Engineer: The target is an HD domain-containing protein: MLQVERQLKDIIVSIMAPDPAHDINHIERVVTSAKAFAIQEGASLDIVIPAAWLHDCVSLPKNHPDRHLGSQFAAKQAITYLKSINYPERFYADIEHAIEAHSYSANIDIKTIEAAVVQDADRIDALGAIGIARCIQVGTTFGASLYSNDDPFCDHRQYDDKHFSVDHFYNKLFKLKDTMNTKAAEKEAQIRTEYMKGFLAQLQNEISV

The starting minibinder is: KEEVRREQQAILRKYGTPGDLEAYNDMWDIFFEHHKNDDEDDAIASFKEIFAILLAQVLRARAN

Modelled complex:
């Protein structure tokens, strides 16, 4: 498996060459989480590890109207990379399913524990310390403010996470723990969610002083 | 539409593997089934953007 992961990493680094650092770090975190969840859930590492490495091998921009097709495209292209390293064909169908179903927005029914693990591992990266950092970075790229001056923590207004990064915590991130597929991921999501709530509590202290 | 498909397939035959071409054909079928009720010229333009992304990745992956 170490040699397989090295081969898969080399492929991913090569296809991300214009900006490899920010995407490769996400993939490495997802692989780490997917391994941990797979061990706890009894999922096959022979399916989970390649699926996690290749899950974003085709990635459409976040504002692309067809971005919800990206995981299906990634699933199709991933098979070409598995062939290029002579990965055993008996795993291809389950790897393809895990990749195509990994995107929650694709709304593809999860049929295997391996696909459940990969989807959870991808989604867990939106939570915890890294989730805070990513939420703020994404908000900055489309010009969002950190928080609303009128109501920083949405006590009496509707969420507007296009304009306020903190709103995104409430509108999406705090709900992710409730839609995890595995007990392993649910437990980790709860831990990461409590960390994020602590961050917002401290932010509230710093703003209201 | 079919002229665009033939041109893109020809590019992948030259620079990709048979597997890349097979994946492309599957992606084409998925995309145009999804957009079957949409303006064909708009769908073609959108798929050309996707192909540019795919081709860039194929060229980088296969150059080594």
């Amino acid at each position: 498996m170490l040699q397989v992961e090295r081969q898969l990493k080399d492929i991913i680094v090569s296809i991300m060459a214009p900006d490899p650092a920010h995407d490769i770090n996400h993939i490495e975190r997802v692989v780490t989480s997917a391994k941990a969840f797979a061990i706890q859930e009894g999922a096959s590492l022979d399916i989970v590890i390649p699926a996690a490495w290749l899950h974003d091998c085709v990635s459409l921009p976040k504002n692309h109207p067809d971005r919800h097709l990206g995981s299906q495209f990634a699933a199709k292209q991933a098979i070409t990379y598995l062939k290029s390293i002579n990965y055993p064909e008996r795993f291809y169908a389950d790897i393809e399913h895990a990749i195509e179903a990994h995107s929650y927005s694709a709304n593809i029914d999860i049929k295997t524990i391996e696909a459940a693990v990969v989807q959870d591992a991808d989604r867990i990266d939106a939570l915890g310390a890294i989730g805070i950092a990513r939420c703020i970075q994404v908000g900055t790229t489309f010009g969002a403010s950190l928080y609303s001056n009128d109501d920083p923590f949405c006590d009496h207004r509707q969420y507007d996470d296009k304009h306020f990064s903190v709103d995104h915590f409430y509108n999406k991130l705090f709900k992710l723990k409730d839609t995890m597929n595995t007990k392993a991921a649910e437990k980790e999501a709860q831990i990461r969610t409590e960390y994020m709530k602590g961050f917002l509590a401290q932010l509230q202290n710093e703003i209201s002083v | 539409k079919e002229e665009v498909r033939r041109e893109q397939q020809a590019i992948l035959r030259k620079y990709g593997t048979p597997g890349d071409l097979e994946a492309y054909n599957d992606m084409w079928d998925i995309f145009f089934e999804h957009h079957k009720n949409d303006d064909e010229d708009d769908a073609i333009a959108s798929f050309k953007e996707i192909f540019a992304i795919l081709l860039a990745q194929v060229l980088r992956a296969r150059a080594n």

Where do they meet?

Analyst: Binder helix 2 lies along the target's Phe73, Lys76 and Gln77. Helix 3 reaches the target loop around Leu60 and His64, and its helical residues Ile15 and Tyr81. Every structure and outcome here is computed, with no binding measured.

Engineer: Which is predicted to bind more tightly, E49A+I50M+A61M+R62N or the start?

Analyst: Neither; they look equivalent, so the start remains the incumbent. Binder Met50 keeps target Leu60 and Phe73 but loses His64. Met61 trades target Tyr81 for Ile11 and Ile15, and binder Asn62 also leaves Tyr81. Gains and losses may cancel.

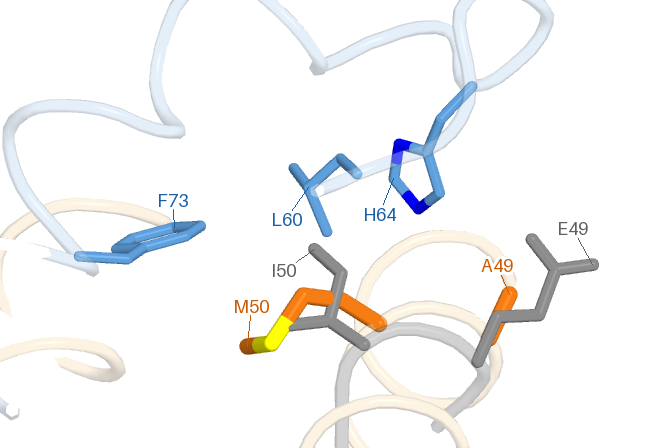
I50M and E49A, with old side chains gray, new ones orange, and target Leu60, His64 and Phe73 blue. The close-ups each come from a single predicted structure, whose polar contacts are dashed; the text counts only contacts that most of the models share.

Engineer: What would you anticipate from L54H+Q57V?

Analyst: A large predicted decline. Binder Gln57 normally rests against target Ile15 and hydrogen-bonds to the Cys57 backbone, a bond valine's side chain cannot make. The mutant cannot be placed reliably, so that explanation is tentative.

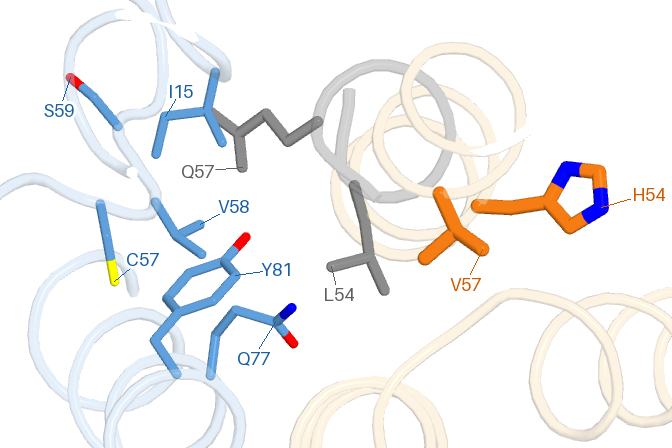
Q57V and L54H overlaid on the earlier pose, near target Ile15, Cys57 and Gln77.

Engineer: Does G19Y+A61L raise predicted binding?

Analyst: It does, greatly, and becomes the incumbent. Binder Tyr19 lies against target Thr80 and Lys83, where glycine only grazed Thr80. Leu61 keeps alanine's contact with target Tyr81 and adds Ile11 and Ile15, plausibly filling a hydrophobic patch. Either edit could be responsible.

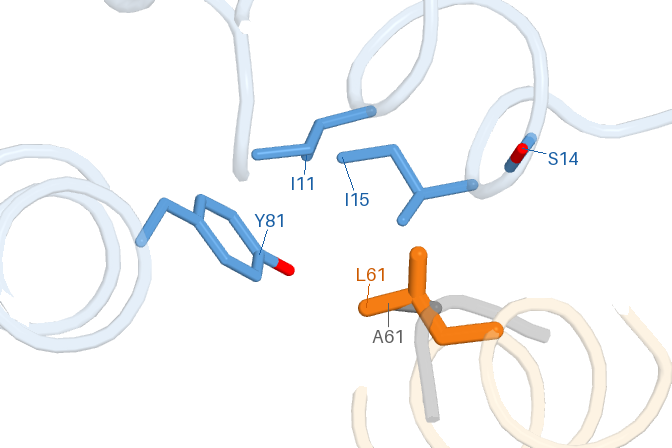
A61L beside target Ile11, Ile15 and Tyr81.

Engineer: Up, down or flat after Y19E+D26Q+Q57V+R60W?

Analyst: Predicted binding is far down. Binder Glu19 loses target Lys83, and Val57 loses the bond to target Cys57. Trp60 bonds to the target backbone at Ser14 instead of Ile15, while binder Gln26 still touches target Lys76. Several losses could contribute.

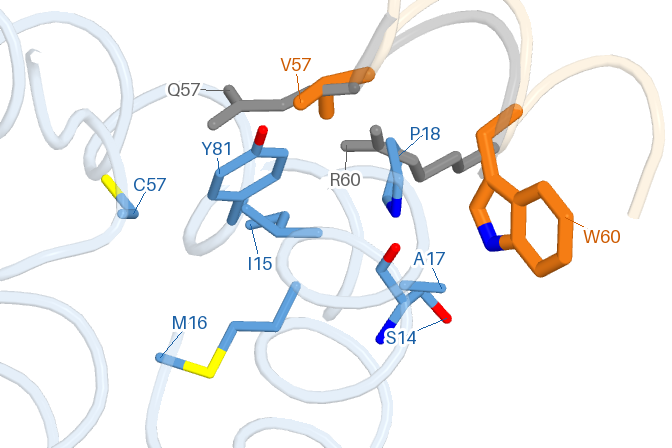
R60W and Q57V near target Ser14, Ile15 and Cys57.

Engineer: Which should bind more tightly, K14E+Y19G+D38S+K48R or the incumbent?

Analyst: The mutant is predicted to, and takes over. Restored binder Gly19 exchanges tyrosine's packing for a backbone hydrogen bond to target Thr80, and Ala23 gains target Gln77. The other edited residues make no lasting target contact, so their part is unclear. Tyr19 appears dispensable, suggesting that Leu61 mattered earlier.

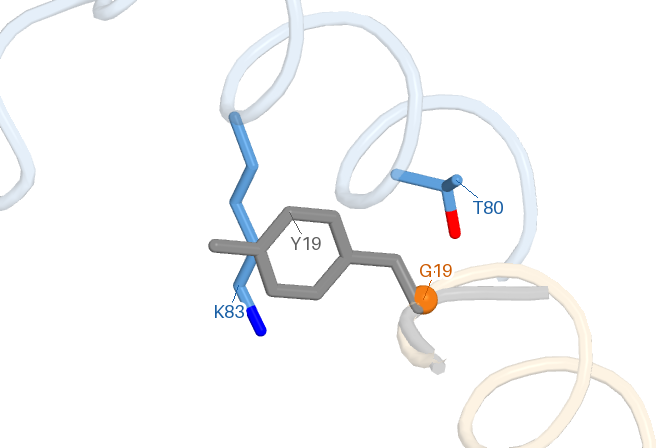
Y19G beside target Thr80 and Lys83.

Engineer: What do you expect from E22M+E49P+L54F+Q57D?

Analyst: A steep decline in modelled binding. The binder loses Glu22's salt bridge to target Lys83, Glu49's hydrogen bond to target His64 and Gln57's to target Cys57. Phe54 reaches target Gln77, apparently without compensating. Proline may also disturb helix 3.

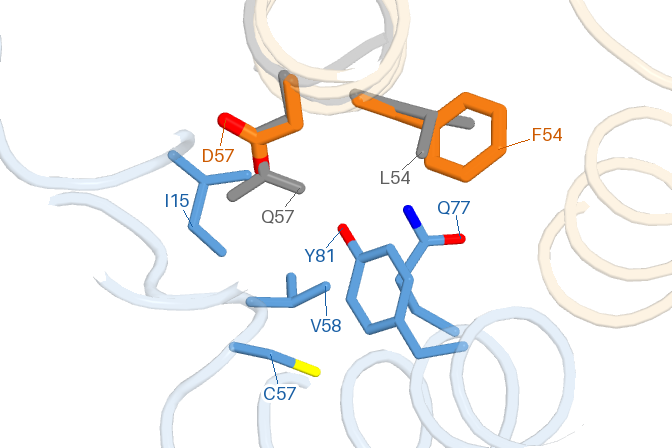
Q57D and L54F near target Ile15, Cys57 and Gln77.

Engineer: Say whether I30M+Q57F raises binding.

Analyst: It doesn't; predicted binding falls sharply. Binder Met30 lacks isoleucine's contact with target Lys76. Phe57 touches target Ile15 and Val58 but gives up the Cys57 bond, so extra hydrophobic surface may be a poor substitute.

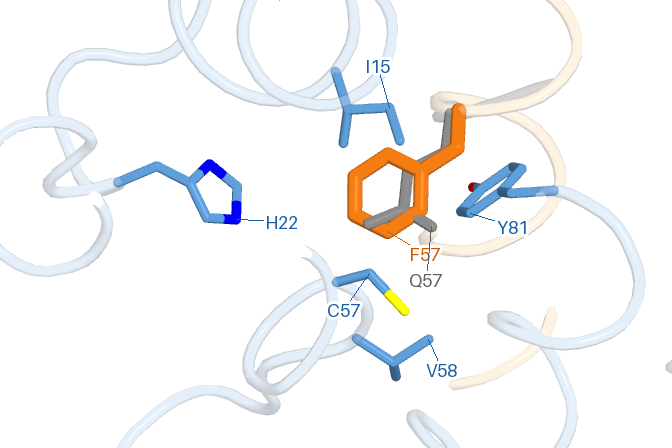
Q57F among target Ile15, Cys57 and Val58.

Engineer: L54M+Q57I: up, down or flat?

Analyst: Far down, by prediction. Binder Met54 only brushes target Gln77. Ile57 retains target Ile15 without the Cys57 bond, and Gly19's bond to target Thr80 disappears. These Gln57 replacements all lack its side-chain hydrogen-bond donor, a plausible common cause, although none comes alone.

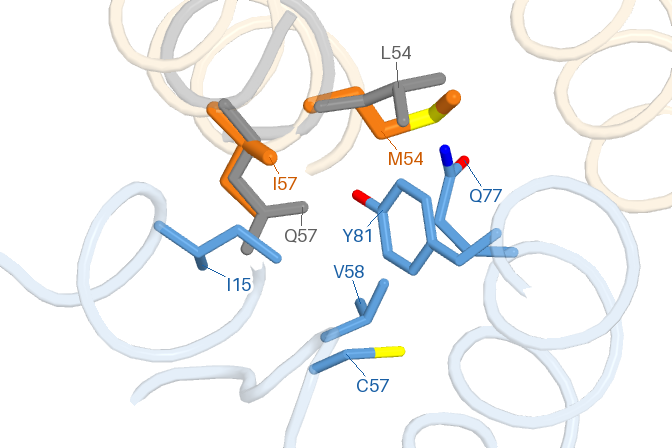
Q57I and L54M near target Ile15, Cys57 and Gln77.

Engineer: Compare D20N+M27A+S46T+L54I with the incumbent. Which binds more tightly?

Analyst: The incumbent, by a wide predicted margin. Its Asp20 bonds to target Gln77, its Ser46 to target His64 and Asp66, and its Met27 spans target Phe73, Lys76 and Gln77. Alanine could leave a hollow there, but the mutant has no dependable pose to show it.

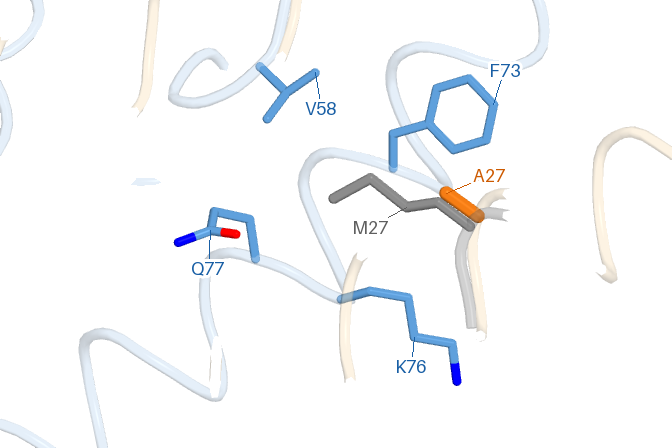
M27A with target Phe73, Lys76 and Gln77.

Engineer: What outcome would you anticipate for I50L+L61Y?

Analyst: A large computed decline. Binder Leu50 keeps only target Phe73, losing Leu60 and His64, which suggests that side-chain shape matters. Tyr61 gains a hydrogen bond to target Ser84 but leaves Ile15, and its bulk may shift the binder.

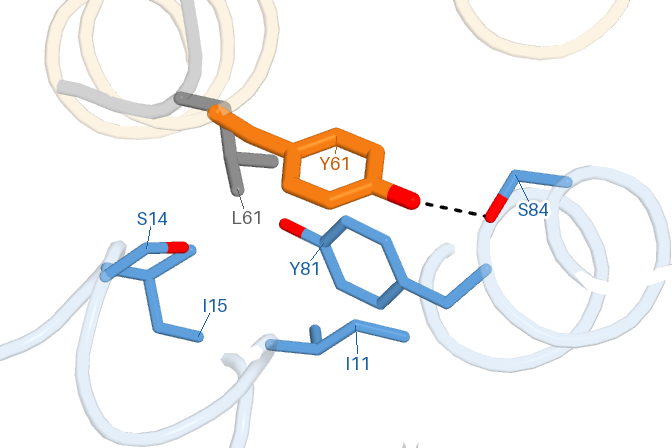
L61Y near target Ile11, Ile15, Tyr81 and Ser84.

Engineer: Does M27L+E49D raise binding?

Analyst: No, it is predicted to lower it greatly. Binder Leu27 loses target Gln77, and Asp49 loses the hydrogen bond to target His64. Both edits preserve chemical character while shortening the side chain, so reach may be what counts.

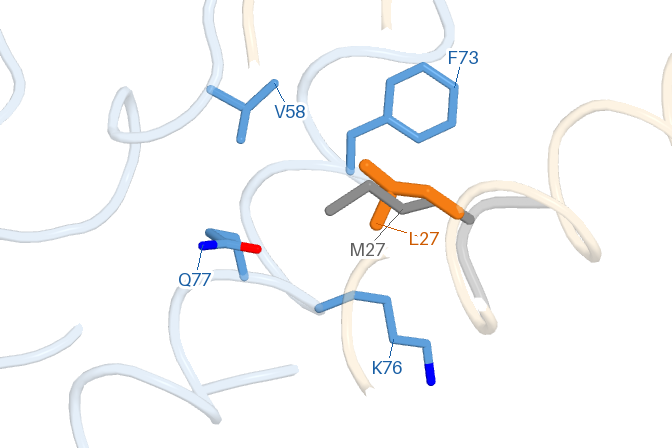
M27L beside target Phe73, Lys76 and Gln77.

Engineer: Up, down or flat with A23H+L54Q?

Analyst: Sharply down in the prediction. Binder His23 bonds to target Gln77 and touches Phe73, but binder Gly19 and Asp20 lose their hydrogen bonds, perhaps through crowding. Gln54, like the leucine before it, makes no consistent target contact, so contacts cannot explain its share.

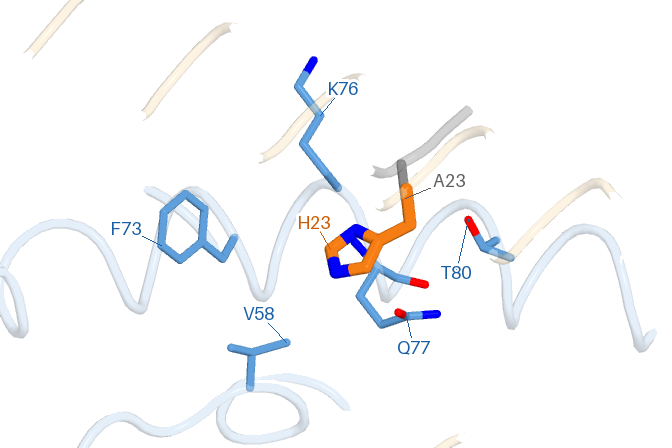
A23H among target Phe73, Gln77 and Thr80.

Engineer: Which looks tighter, A23S+I53F or the incumbent?

Analyst: Neither; predicted binding is about equal, and the incumbent stays. Binder Ser23 adds hydrogen bonds to target Gln77, Thr80 and the Lys76 backbone. Phe53 swaps target Leu60 for Pro61, and Met27 loses target Lys76. These changes may offset each other.

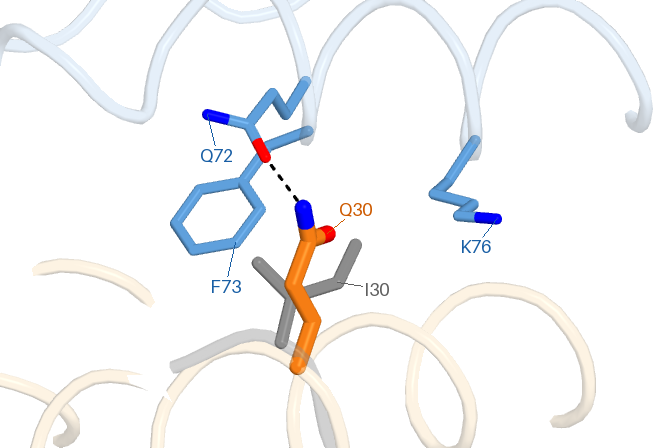
A23S beside target Lys76, Gln77 and Thr80.

Analyst: A correction on order: I30Q+S46R comes before that mutant, and belongs here.

Engineer: Then what do you expect from I30Q+S46R?

Analyst: A large predicted decline. Binder Gln30 bonds to target Gln72 but abandons isoleucine's packing against Phe73 and Lys76. Arg46 replaces serine's hydrogen bonds with a salt bridge to target Asp66, while binder His34 and His35 lose some packing. New polar contacts apparently fail to repay that loss. A23S+I53F then follows, with predicted binding unchanged.

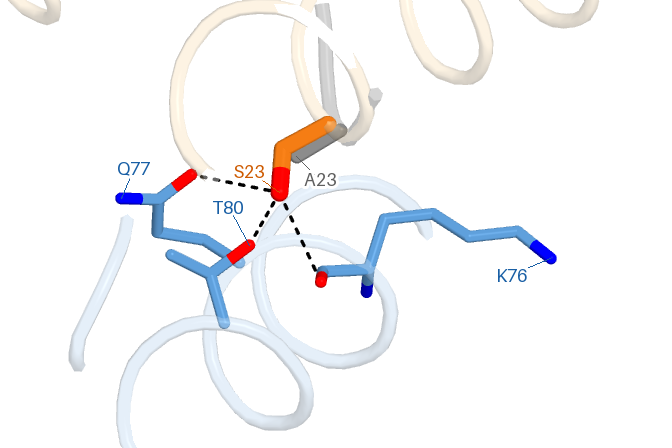
A23S with target Lys76, Gln77 and Thr80.

Engineer: Does A23S+N64Q raise predicted binding?

Analyst: It does, and both edits are kept. Binder Ser23 again bonds to target Lys76, Gln77 and Thr80. Gln64 preserves asparagine's bond to target Ser14, and Gln57 gains one to target Tyr81. Serine seems to suit this tight polar spot, but neither edit is isolated.

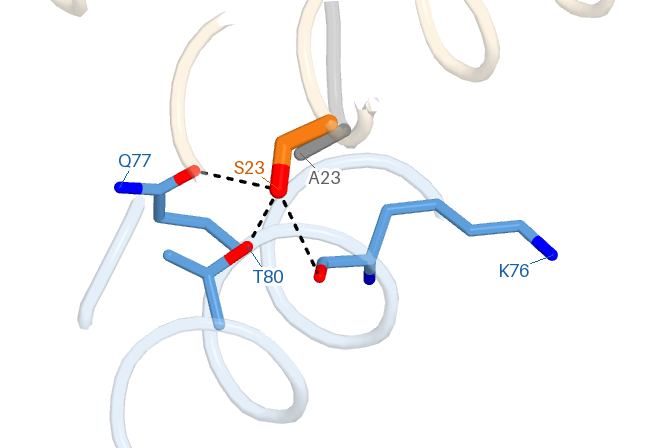
A23S near target Lys76, Gln77 and Thr80.

Engineer: Which design is best overall?

Analyst: This one, carrying K14E+A23S+D38S+K48R+A61L+N64Q and predicted to bind far better than the start: KEEVRREQQAILREYGTPGDLESYNDMWDIFFEHHKNSDEDDAIASFREIFAILLAQVLRLRAQ

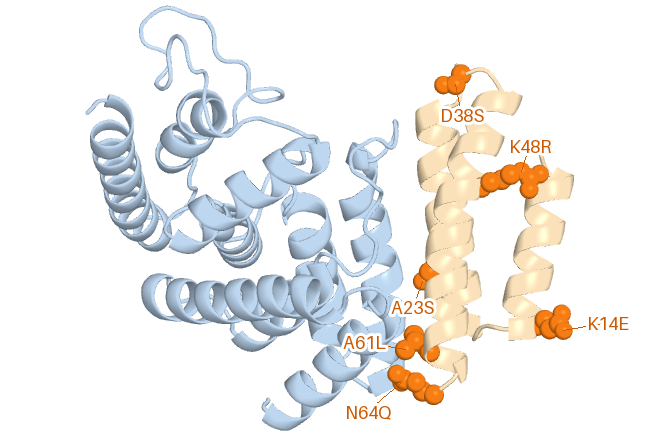
The final complex, with target pale blue, binder pale orange and side chains changed from the start as orange spheres.

Engineer: What does this target want from a binder?

Analyst: The predictions favor hydrophobic packing around target Phe73 from binder Met27, Ile30, Phe31 and Ile50, with Leu61 against target Ile15 and Tyr81. They favor small binder residues, Gly19 and Ser23, near target Thr80, and Gln57's amide facing the target Cys57 backbone. Binder Glu22, Ser46 and Glu49 supply polar partners for target Lys83, Asp66 and His64, respectively.

They disfavor mutants that replace binder Gln57 or Leu54, shorten Met27, make position 30 polar or crowd position 23. Because the edits come in groups, each preference is an inference.